# Tuning an antibody against a bacterial DUF4440 domain-containing protein

The target, a bacterial DUF4440 domain-containing protein: MNSSFEHALAHHLDTIRRKDIKAFCDTLIQDERLTLILPNGTLMQGYDAIAEFHQHWFADPDWSMTLEQLSTTQTAEMANALFSVVYDDLDPDGKPYRLRYFLSLTFVLEDEQWRLLLDQNTMLPDHSG

The starting antibody Fv: VH: EVQLLESGGGLVQPGGSLRLSCAASGFTIKRYALSWVRQAPGKGLEWVSAIKNEDGKSYYADSVKGRFTISRDNSKNTLYLQMNSLRAEDTAVYYCAKTRMGSLYWGQGTLVTVSS VL: QSALTQPASVSGSPGQSITISCTGTSSDWRTLGFISWYQQHPGKAPKLMIYFFNIKSSGVSNRFSGSKSGNTASLTISGLQAEDEADYYCSSLITKEGYFVFGGGTKLTVL

Predicted complex (target, then binder):
Amino acid sequence: MNSSFEHALAHHLDTIRRKDIKAFCDTLIQDERLTLILPNGTLMQGYDAIAEFHQHWFADPDWSMTLEQLSTTQTAEMANALFSVVYDDLDPDGKPYRLRYFLSLTFVLEDEQWRLLLDQNTMLPDHSG
Amino acid sequence: EVQLLESGGGLVQPGGSLRLSCAASGFTIKRYALSWVRQAPGKGLEWVSAIKNEDGKSYYADSVKGRFTISRDNSKNTLYLQMNSLRAEDTAVYYCAKTRMGSLYWGQGTLVTVSS
Amino acid sequence: QSALTQPASVSGSPGQSITISCTGTSSDWRTLGFISWYQQHPGKAPKLMIYFFNIKSSGVSNRFSGSKSGNTASLTISGLQAEDEADYYCSSLITKEGYFVFGGGTKLTVL
Repeated sequence: MNSSFEHALAHHLDTIRRKDIKAFCDTLIQDERLTLILPNGTLMQGYDAIAEFHQHWFADPDWSMTLEQLSTTQTAEMANALFSVVYDDLDPDGKPYRLRYFLSLTFVLEDEQWRLLLDQNTMLPDHSG
Repeated sequence: EVQLLESGGGLVQPGGSLRLSCAASGFTIKRYALSWVRQAPGKGLEWVSAIKNEDGKSYYADSVKGRFTISRDNSKNTLYLQMNSLRAEDTAVYYCAKTRMGSLYWGQGTLVTVSS
Repeated sequence: QSALTQPASVSGSPGQSITISCTGTSSDWRTLGFISWYQQHPGKAPKLMIYFFNIKSSGVSNRFSGSKSGNTASLTISGLQAEDEADYYCSSLITKEGYFVFGGGTKLTVL
């Protein structure tokens, strides 16, 4: 059970690192329950909108993410992983910028497959260095 | 620094043709979807055409389909809009724009006037 | 039939805050994922102010902020200044065809 979730989580994150939209979409709940909350607080619901968003996001060559896993929690049919994220990108003018946020990923087990249900991001304030 | 510089606008009679150019610098046009957007005098913004980055497929607003052709020359880092069978309603400032994450970075624009 | 509706005009006094709304139709509201805001002064090209809902473009004042609630996106300008007087456009990516749609524009007058 734990190793099955850990494999699904690792696979999901690898599809993001590789920007592989087809593989990424296969890891998702593919109906209206799928939910994405962006670092800016914007709510998206439904597979079609979220898949379309990621298609455009993965087509963008400029960004990269560095993740540090903070925790996992698992029950028989639901699991969560929490990460600290450093996101590096270019704005439309080509100027570098960086975001820092928490990433919370919630998976459910349906039909013997762990699929992403909720992707929630919470922006972090600037840290003192 | 990212720049988009349109050229090729001018005065043309109805039924005439014009080719607009958009010279890009500071990025490689092949990697991004690119659009033409126009603005008639005193009016709002109207999307005209786009070319997608990965497959190079071209898309057109119904108002220009069959008359306008978008293309690019990756070796010159330049986007083009061939405008044929021009009509008075095509009179506008034409902007080229780079698409990224659902938003547009705009050039300076070039004026096309279609008038007898 | 516009996919995005903006008020034709808004006004405010220097130092005040104002909000410009951008509302999608019921057919498009679930795909308002790529809201951008553009400022256009007379005779100038549009300038990207806000992208990805609320990320400010390089060099844009912290007085500008973006938000979204339901099918309505909002641009808020705090500490209004005379230079903010311009036309403002929202845009969204139409997911069905992969092209942009623009709101009709809002003329901001600074009294």

The target's site includes a helical stretch (Ala49, Glu52, Phe53, His56, Trp57, Ala59), the loop from Asp60 to Asp62, and the strands and turn from Asp89 to Leu99. Target Leu38, Asn40, Thr42 and Met44 complete it.

All structures and outcomes here come from computation, not experiment. Each step applies one or more swaps to the incumbent, the best design so far. Numbering runs sequentially along each chain and follows no antibody scheme.

## Around the CDR loops

What happens when heavy-chain Arg100→Pro, light-chain Arg30→Tyr and light-chain Asn54→Asp are made together? Predicted affinity decreases, and the starting design remains the incumbent. The swaps remove positive charges from CDR-H3 and CDR-L1 and add a negative one to CDR-L2. Neither design can be placed reliably on the target, so contacts cannot say which swap matters.

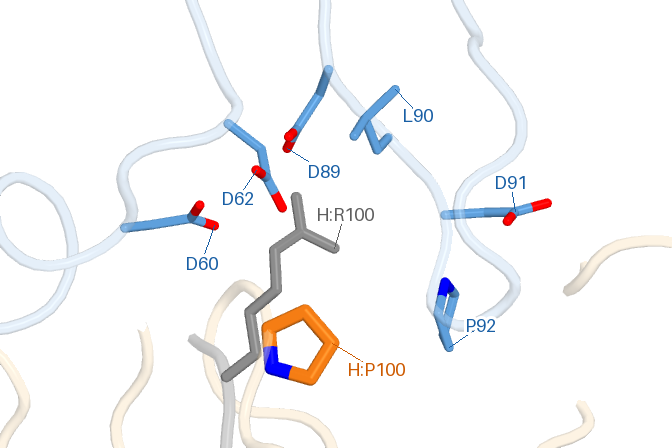
Heavy-chain Arg100→Pro, with the old side chain gray, the new one orange, and target residues including Asp60, Asp62 and Asp89 blue. Each close-up shows one of several predicted models, with close polar atoms joined by dashes; a bond that most other predictions lack is treated as absent in the text.

How does the combination of heavy-chain Asn53→Met, heavy-chain Tyr105→Arg and light-chain Phe52→Trp fare? It is inferior by the score and is dropped. CDR-H2 loses a polar amide, CDR-H3 trades a ring for a charge, and CDR-L2 gains bulk. The binding geometry is still uncertain, leaving the cause open.

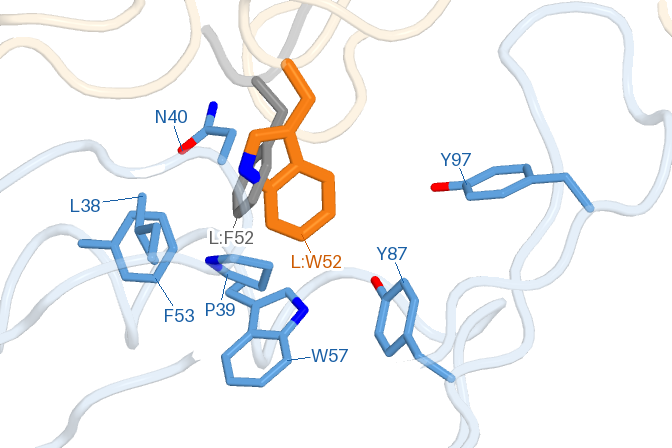
Light-chain Phe52→Trp, with target residues including Leu38, Asn40, Phe53 and Trp57.

What about heavy-chain Asn53→His alone? Computed binding stays about level, and the incumbent stands. Histidine, like asparagine, can donate and accept hydrogen bonds, but there is no dependable model of what either touches here.

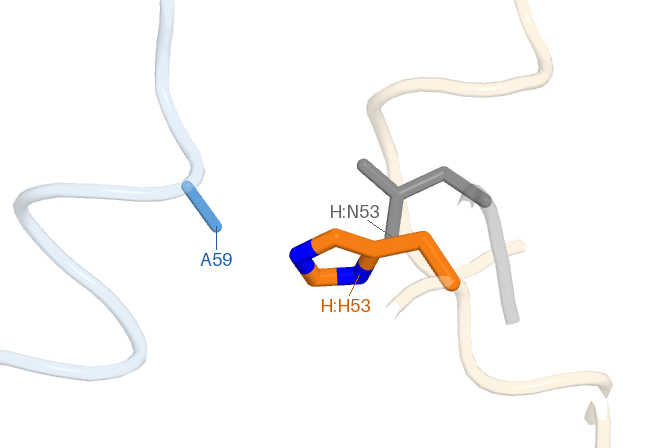
Heavy-chain Asn53→His, with target Ala59.

What does heavy-chain Lys98→Ala do at the base of CDR-H3? It is predicted to destabilize the complex, so lysine stays. The long, charged side chain might serve the target or the loop's own shape; without a trustworthy pose, the two cannot be told apart.

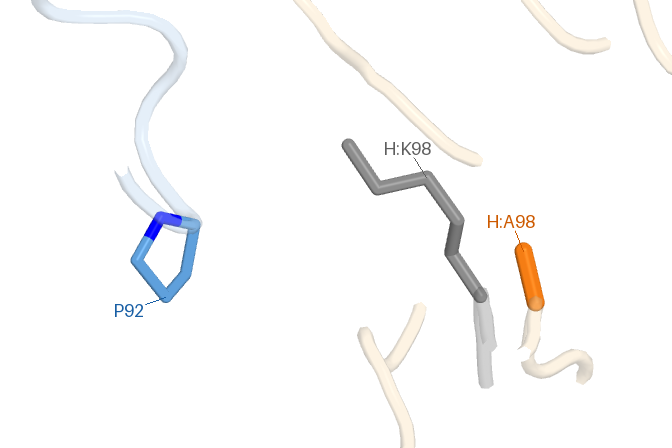
Heavy-chain Lys98→Ala, with target Pro92.

How does light-chain Phe52→Trp behave on its own? Predicted affinity hardly moves, and the swap is not kept. The pose remains unsettled. Since the larger ring is tolerated alone, the earlier loss probably involves the heavy-chain swaps that accompanied it.

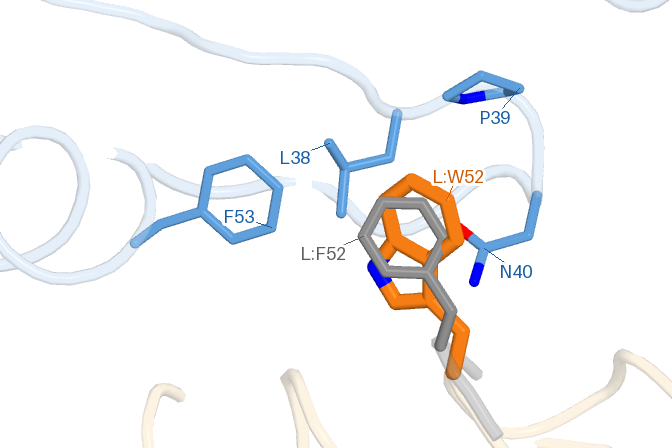
Light-chain Phe52→Trp, with target Leu38, Pro39, Asn40 and Phe53.

What follows from heavy-chain Met101→Asn in CDR-H3? Computed binding goes down, and methionine is retained. A flexible hydrophobic side chain may suit this position better than a short polar one, though no reliable contacts are available to check that.

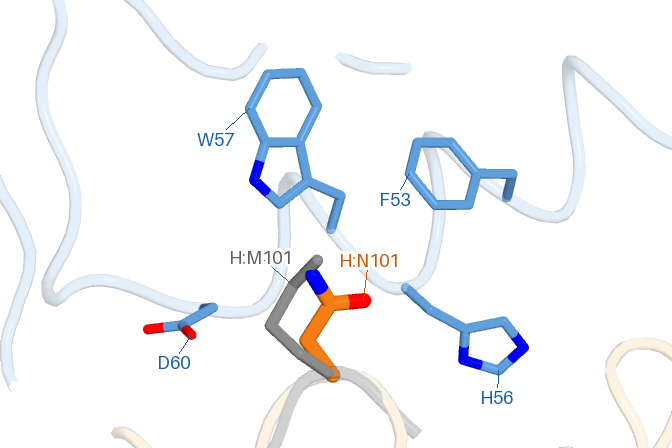
Heavy-chain Met101→Asn, with target Phe53, His56, Trp57 and Asp60.

## The surface around target Asp91 and Asp60

What does light-chain Ile55→Arg do in CDR-L2? Predicted affinity increases sharply, and this design becomes the incumbent. The antibody, previously without a well-defined position, now has one: the arginine forms a salt bridge with target Asp91 and lies against target Tyr97. Isoleucine has neither the charge nor the reach of arginine, which plausibly anchors the complex by meeting an acid and a ring at once.

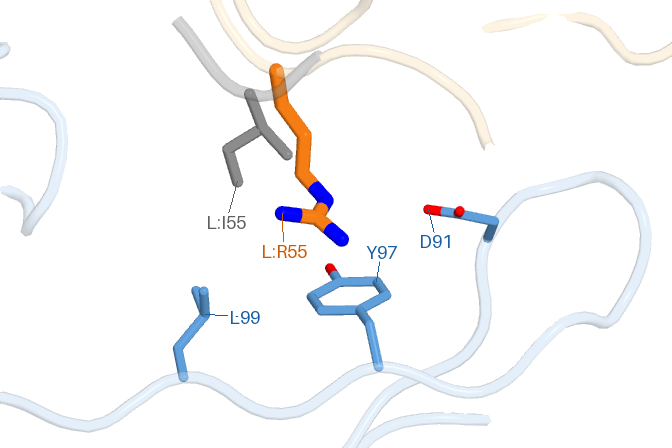
Light-chain Ile55→Arg, with target Asp91, Tyr97 and Leu99.

And light-chain Ser58→Val, further along that loop? The variant is inferior by the score and is set aside. Valine keeps serine's backbone hydrogen bond to target Asp91 and its contact with target Asp91 and Lys95, but has no hydroxyl to bond with target Asp93. The salt bridge from light-chain Arg55 also disappears, so part of the cost may be indirect.

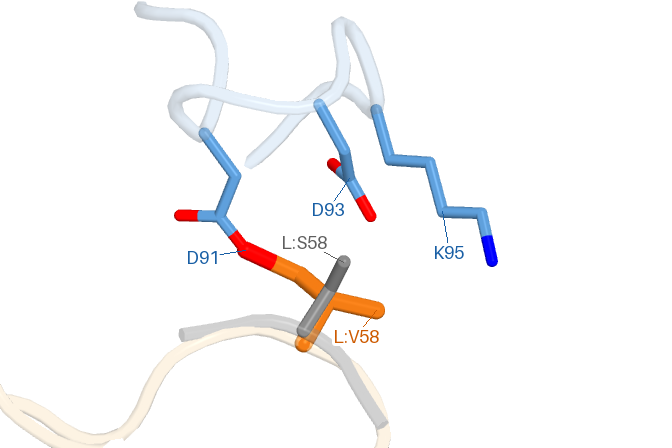
Light-chain Ser58→Val, with target Asp91, Asp93 and Lys95.

How does CDR-H2 respond to heavy-chain Asn53→Ile? Predicted affinity decreases, leaving the incumbent in place. Asparagine hydrogen-bonds to the backbone of target Ala59, whereas isoleucine only rests against that residue. Light-chain Thr95 also loses touch with target His56. The position seems to prefer a polar side chain, which fits the neutral result for histidine, although that came before any settled pose.

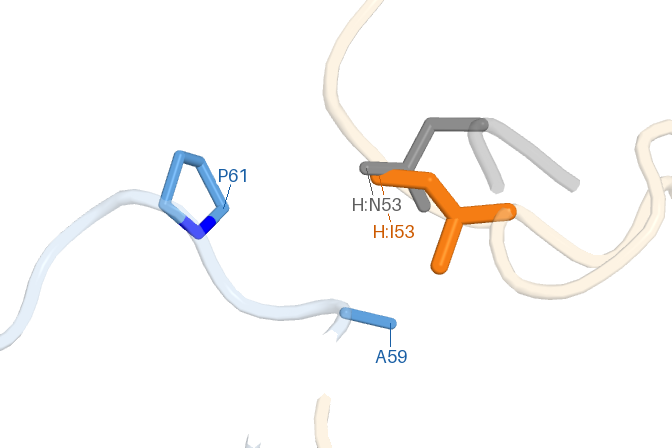
Heavy-chain Asn53→Ile, with target Ala59 and Pro61.

What comes of exchanging one positive residue for another, heavy-chain Arg100→Lys? Computed binding goes up, and lysine is carried forward. It preserves arginine's salt bridges to target Asp60, Asp62 and Asp89, along with the hydrogen bond to the backbone of target Leu90, and adds contact with target Pro92. Its compact charged tip may fit this acidic cluster more easily than a broad guanidinium group.

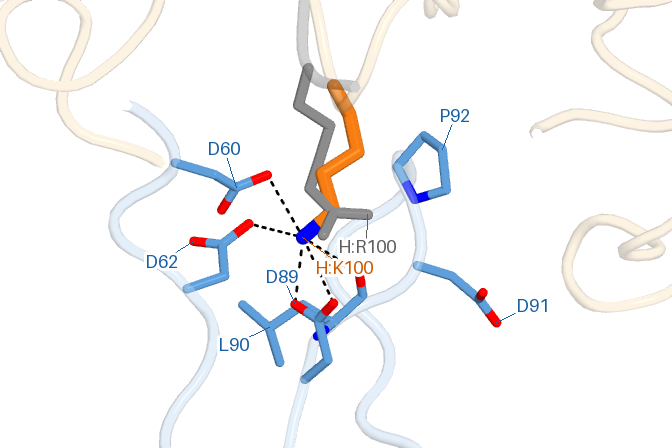
Heavy-chain Arg100→Lys, with target residues including Asp60, Asp62, Asp89 and Pro92.

## The target's helical face and neighboring loops

What happens in CDR-L1 with light-chain Trp29→Val? The two designs are about equal by the score, so tryptophan stays. Its contacts with target Leu43 and Met44 vanish, valine finds no lasting partner, and light-chain Arg30 leaves target Ala49. Meanwhile light-chain Phe52 gains a backbone hydrogen bond to target Asn40, which may offset those losses.

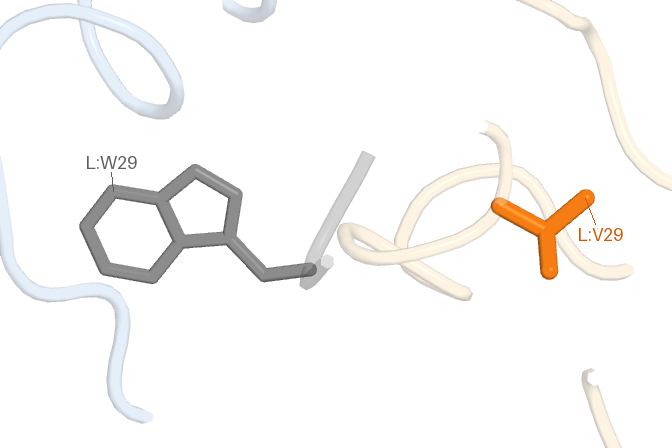
Light-chain Trp29→Val, with the old binder laid onto the new pose and no target residue near enough to draw.

How do heavy-chain Arg31→Asp, light-chain Ser57→Met and light-chain Tyr99→Arg act together? They are predicted to stabilize the complex, and all three enter the incumbent. In CDR-H1, arginine leaned on target Pro61, while aspartate only grazes target Ala59 and Pro61. In CDR-L2, methionine reaches target Pro92 and Asp93, where serine had no consistent contact. The CDR-L3 position engages nothing steadily before or after, and light-chain Ser58 loses its hydrogen bond to target Asp93. Methionine's added packing is a plausible contributor, but this step does not isolate it.

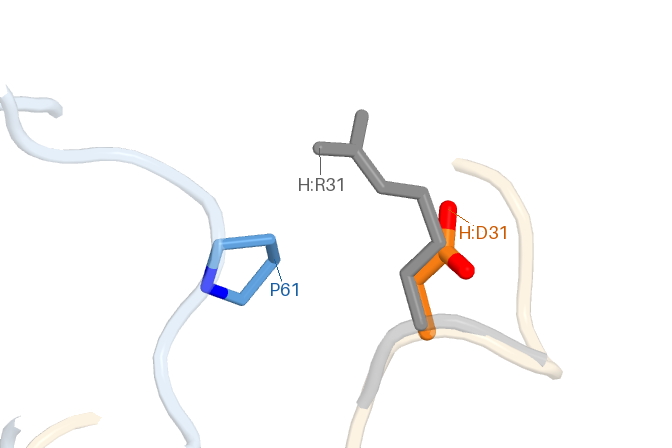
Heavy-chain Arg31→Asp, with target Pro61.

What is the effect of pairing light-chain Arg30→Gly with light-chain Thr95→Gly? Computed binding is essentially unchanged, and neither is adopted. The arginine's contact with target Ala49 and the threonine's hydrogen bond to target Glu52 are lost. However, light-chain Thr31 and Leu32 now meet those two residues, and the backbone of light-chain Gly95 bonds to target His56. The loops appear able to compensate here.

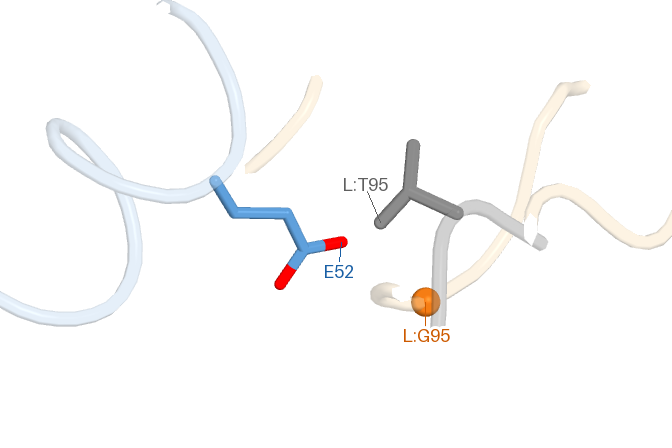
Light-chain Thr95→Gly, with target Glu52.

Back in CDR-H3, what does heavy-chain Lys100→Tyr do? It is predicted to destabilize the complex, so the incumbent keeps lysine. Tyrosine touches and hydrogen-bonds to target Asp60, but gives up the salt bridges and the bond to target Leu90. Light-chain Phe52 also separates from target Leu38, Asn40 and Phe53. The acidic cluster seems to need a positive charge, a reading consistent with arginine's contacts and with the decline of the proline-containing design.

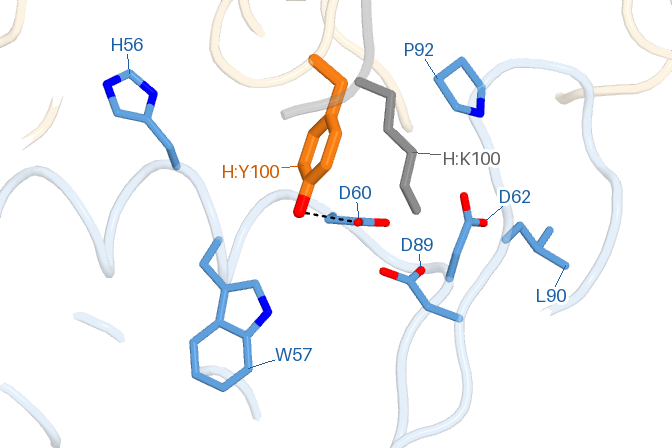
Heavy-chain Lys100→Tyr, with target residues including Asp60, Asp62, Asp89 and Leu90.

Where do heavy-chain Tyr32→His and light-chain Gly33→Val lead? The pair is superior by the score and is kept. In CDR-H1, histidine holds tyrosine's contact with target Pro61 but drops its packing and hydrogen bond with target Asp62. In CDR-L1, valine sets a hydrophobic side chain against target Phe53, where glycine had no stable contact. Elsewhere, light-chain Lys68 gains a hydrogen bond to target Thr42, light-chain Phe52 leaves target Asn40, and light-chain Thr95 loses its bond to target Glu52. Covering the target's aromatic ring may help outweigh the losses, though neither swap can be credited alone.

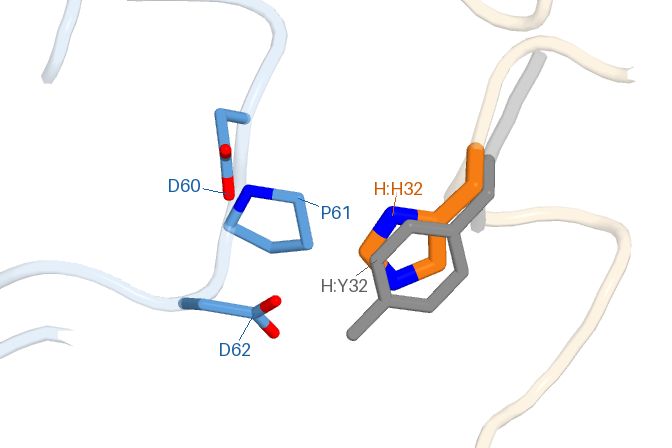
Heavy-chain Tyr32→His, with target Asp60, Pro61 and Asp62.

## The interface as a whole

This incumbent is the best design overall, with a confidently modelled interface and predicted affinity far above the start. It carries heavy-chain Arg31→Asp, Tyr32→His and Arg100→Lys, plus light-chain Gly33→Val, Ile55→Arg, Ser57→Met and Tyr99→Arg.

Its sequence: VH: EVQLLESGGGLVQPGGSLRLSCAASGFTIKDHALSWVRQAPGKGLEWVSAIKNEDGKSYYADSVKGRFTISRDNSKNTLYLQMNSLRAEDTAVYYCAKTKMGSLYWGQGTLVTVSS VL: QSALTQPASVSGSPGQSITISCTGTSSDWRTLVFISWYQQHPGKAPKLMIYFFNRKMSGVSNRFSGSKSGNTASLTISGLQAEDEADYYCSSLITKEGRFVFGGGTKLTVL

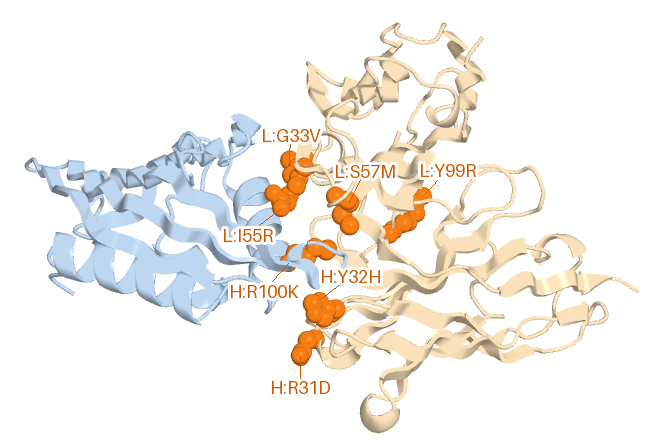
The final complex, with the target pale blue, the binder pale orange, and side chains that differ from the start as orange spheres.

Above all, the predictions favor positive charges placed against the target's aspartates. Light-chain Arg55, which meets target Asp91 and Tyr97, brings the largest computed gain. At heavy-chain position 100, facing target Asp60, Asp62 and Asp89, lysine is preferred to both arginine and tyrosine.

Around these charges, the predictions favor hydrophobic cover. Heavy-chain Met101 and light-chain Val33, Phe34 and Phe52 gather around target Phe53, while heavy-chain Tyr105 and light-chain Met57 lie over target Pro92 and Asp93. Polar side chains suit the target's exposed backbone, with heavy-chain Asn53 bonding to target Ala59 and heavy-chain Lys98 to target Pro92.

The swaps to avoid, by these predictions, are those that remove the charge at heavy-chain 98 or 100, put a branched hydrophobic residue at heavy-chain 53 or light-chain 58, or place a short polar one at heavy-chain 101. Light-chain 29, 30 and 95 tolerate smaller side chains in the designs tested, so a modelled contact is not always one the interface depends on.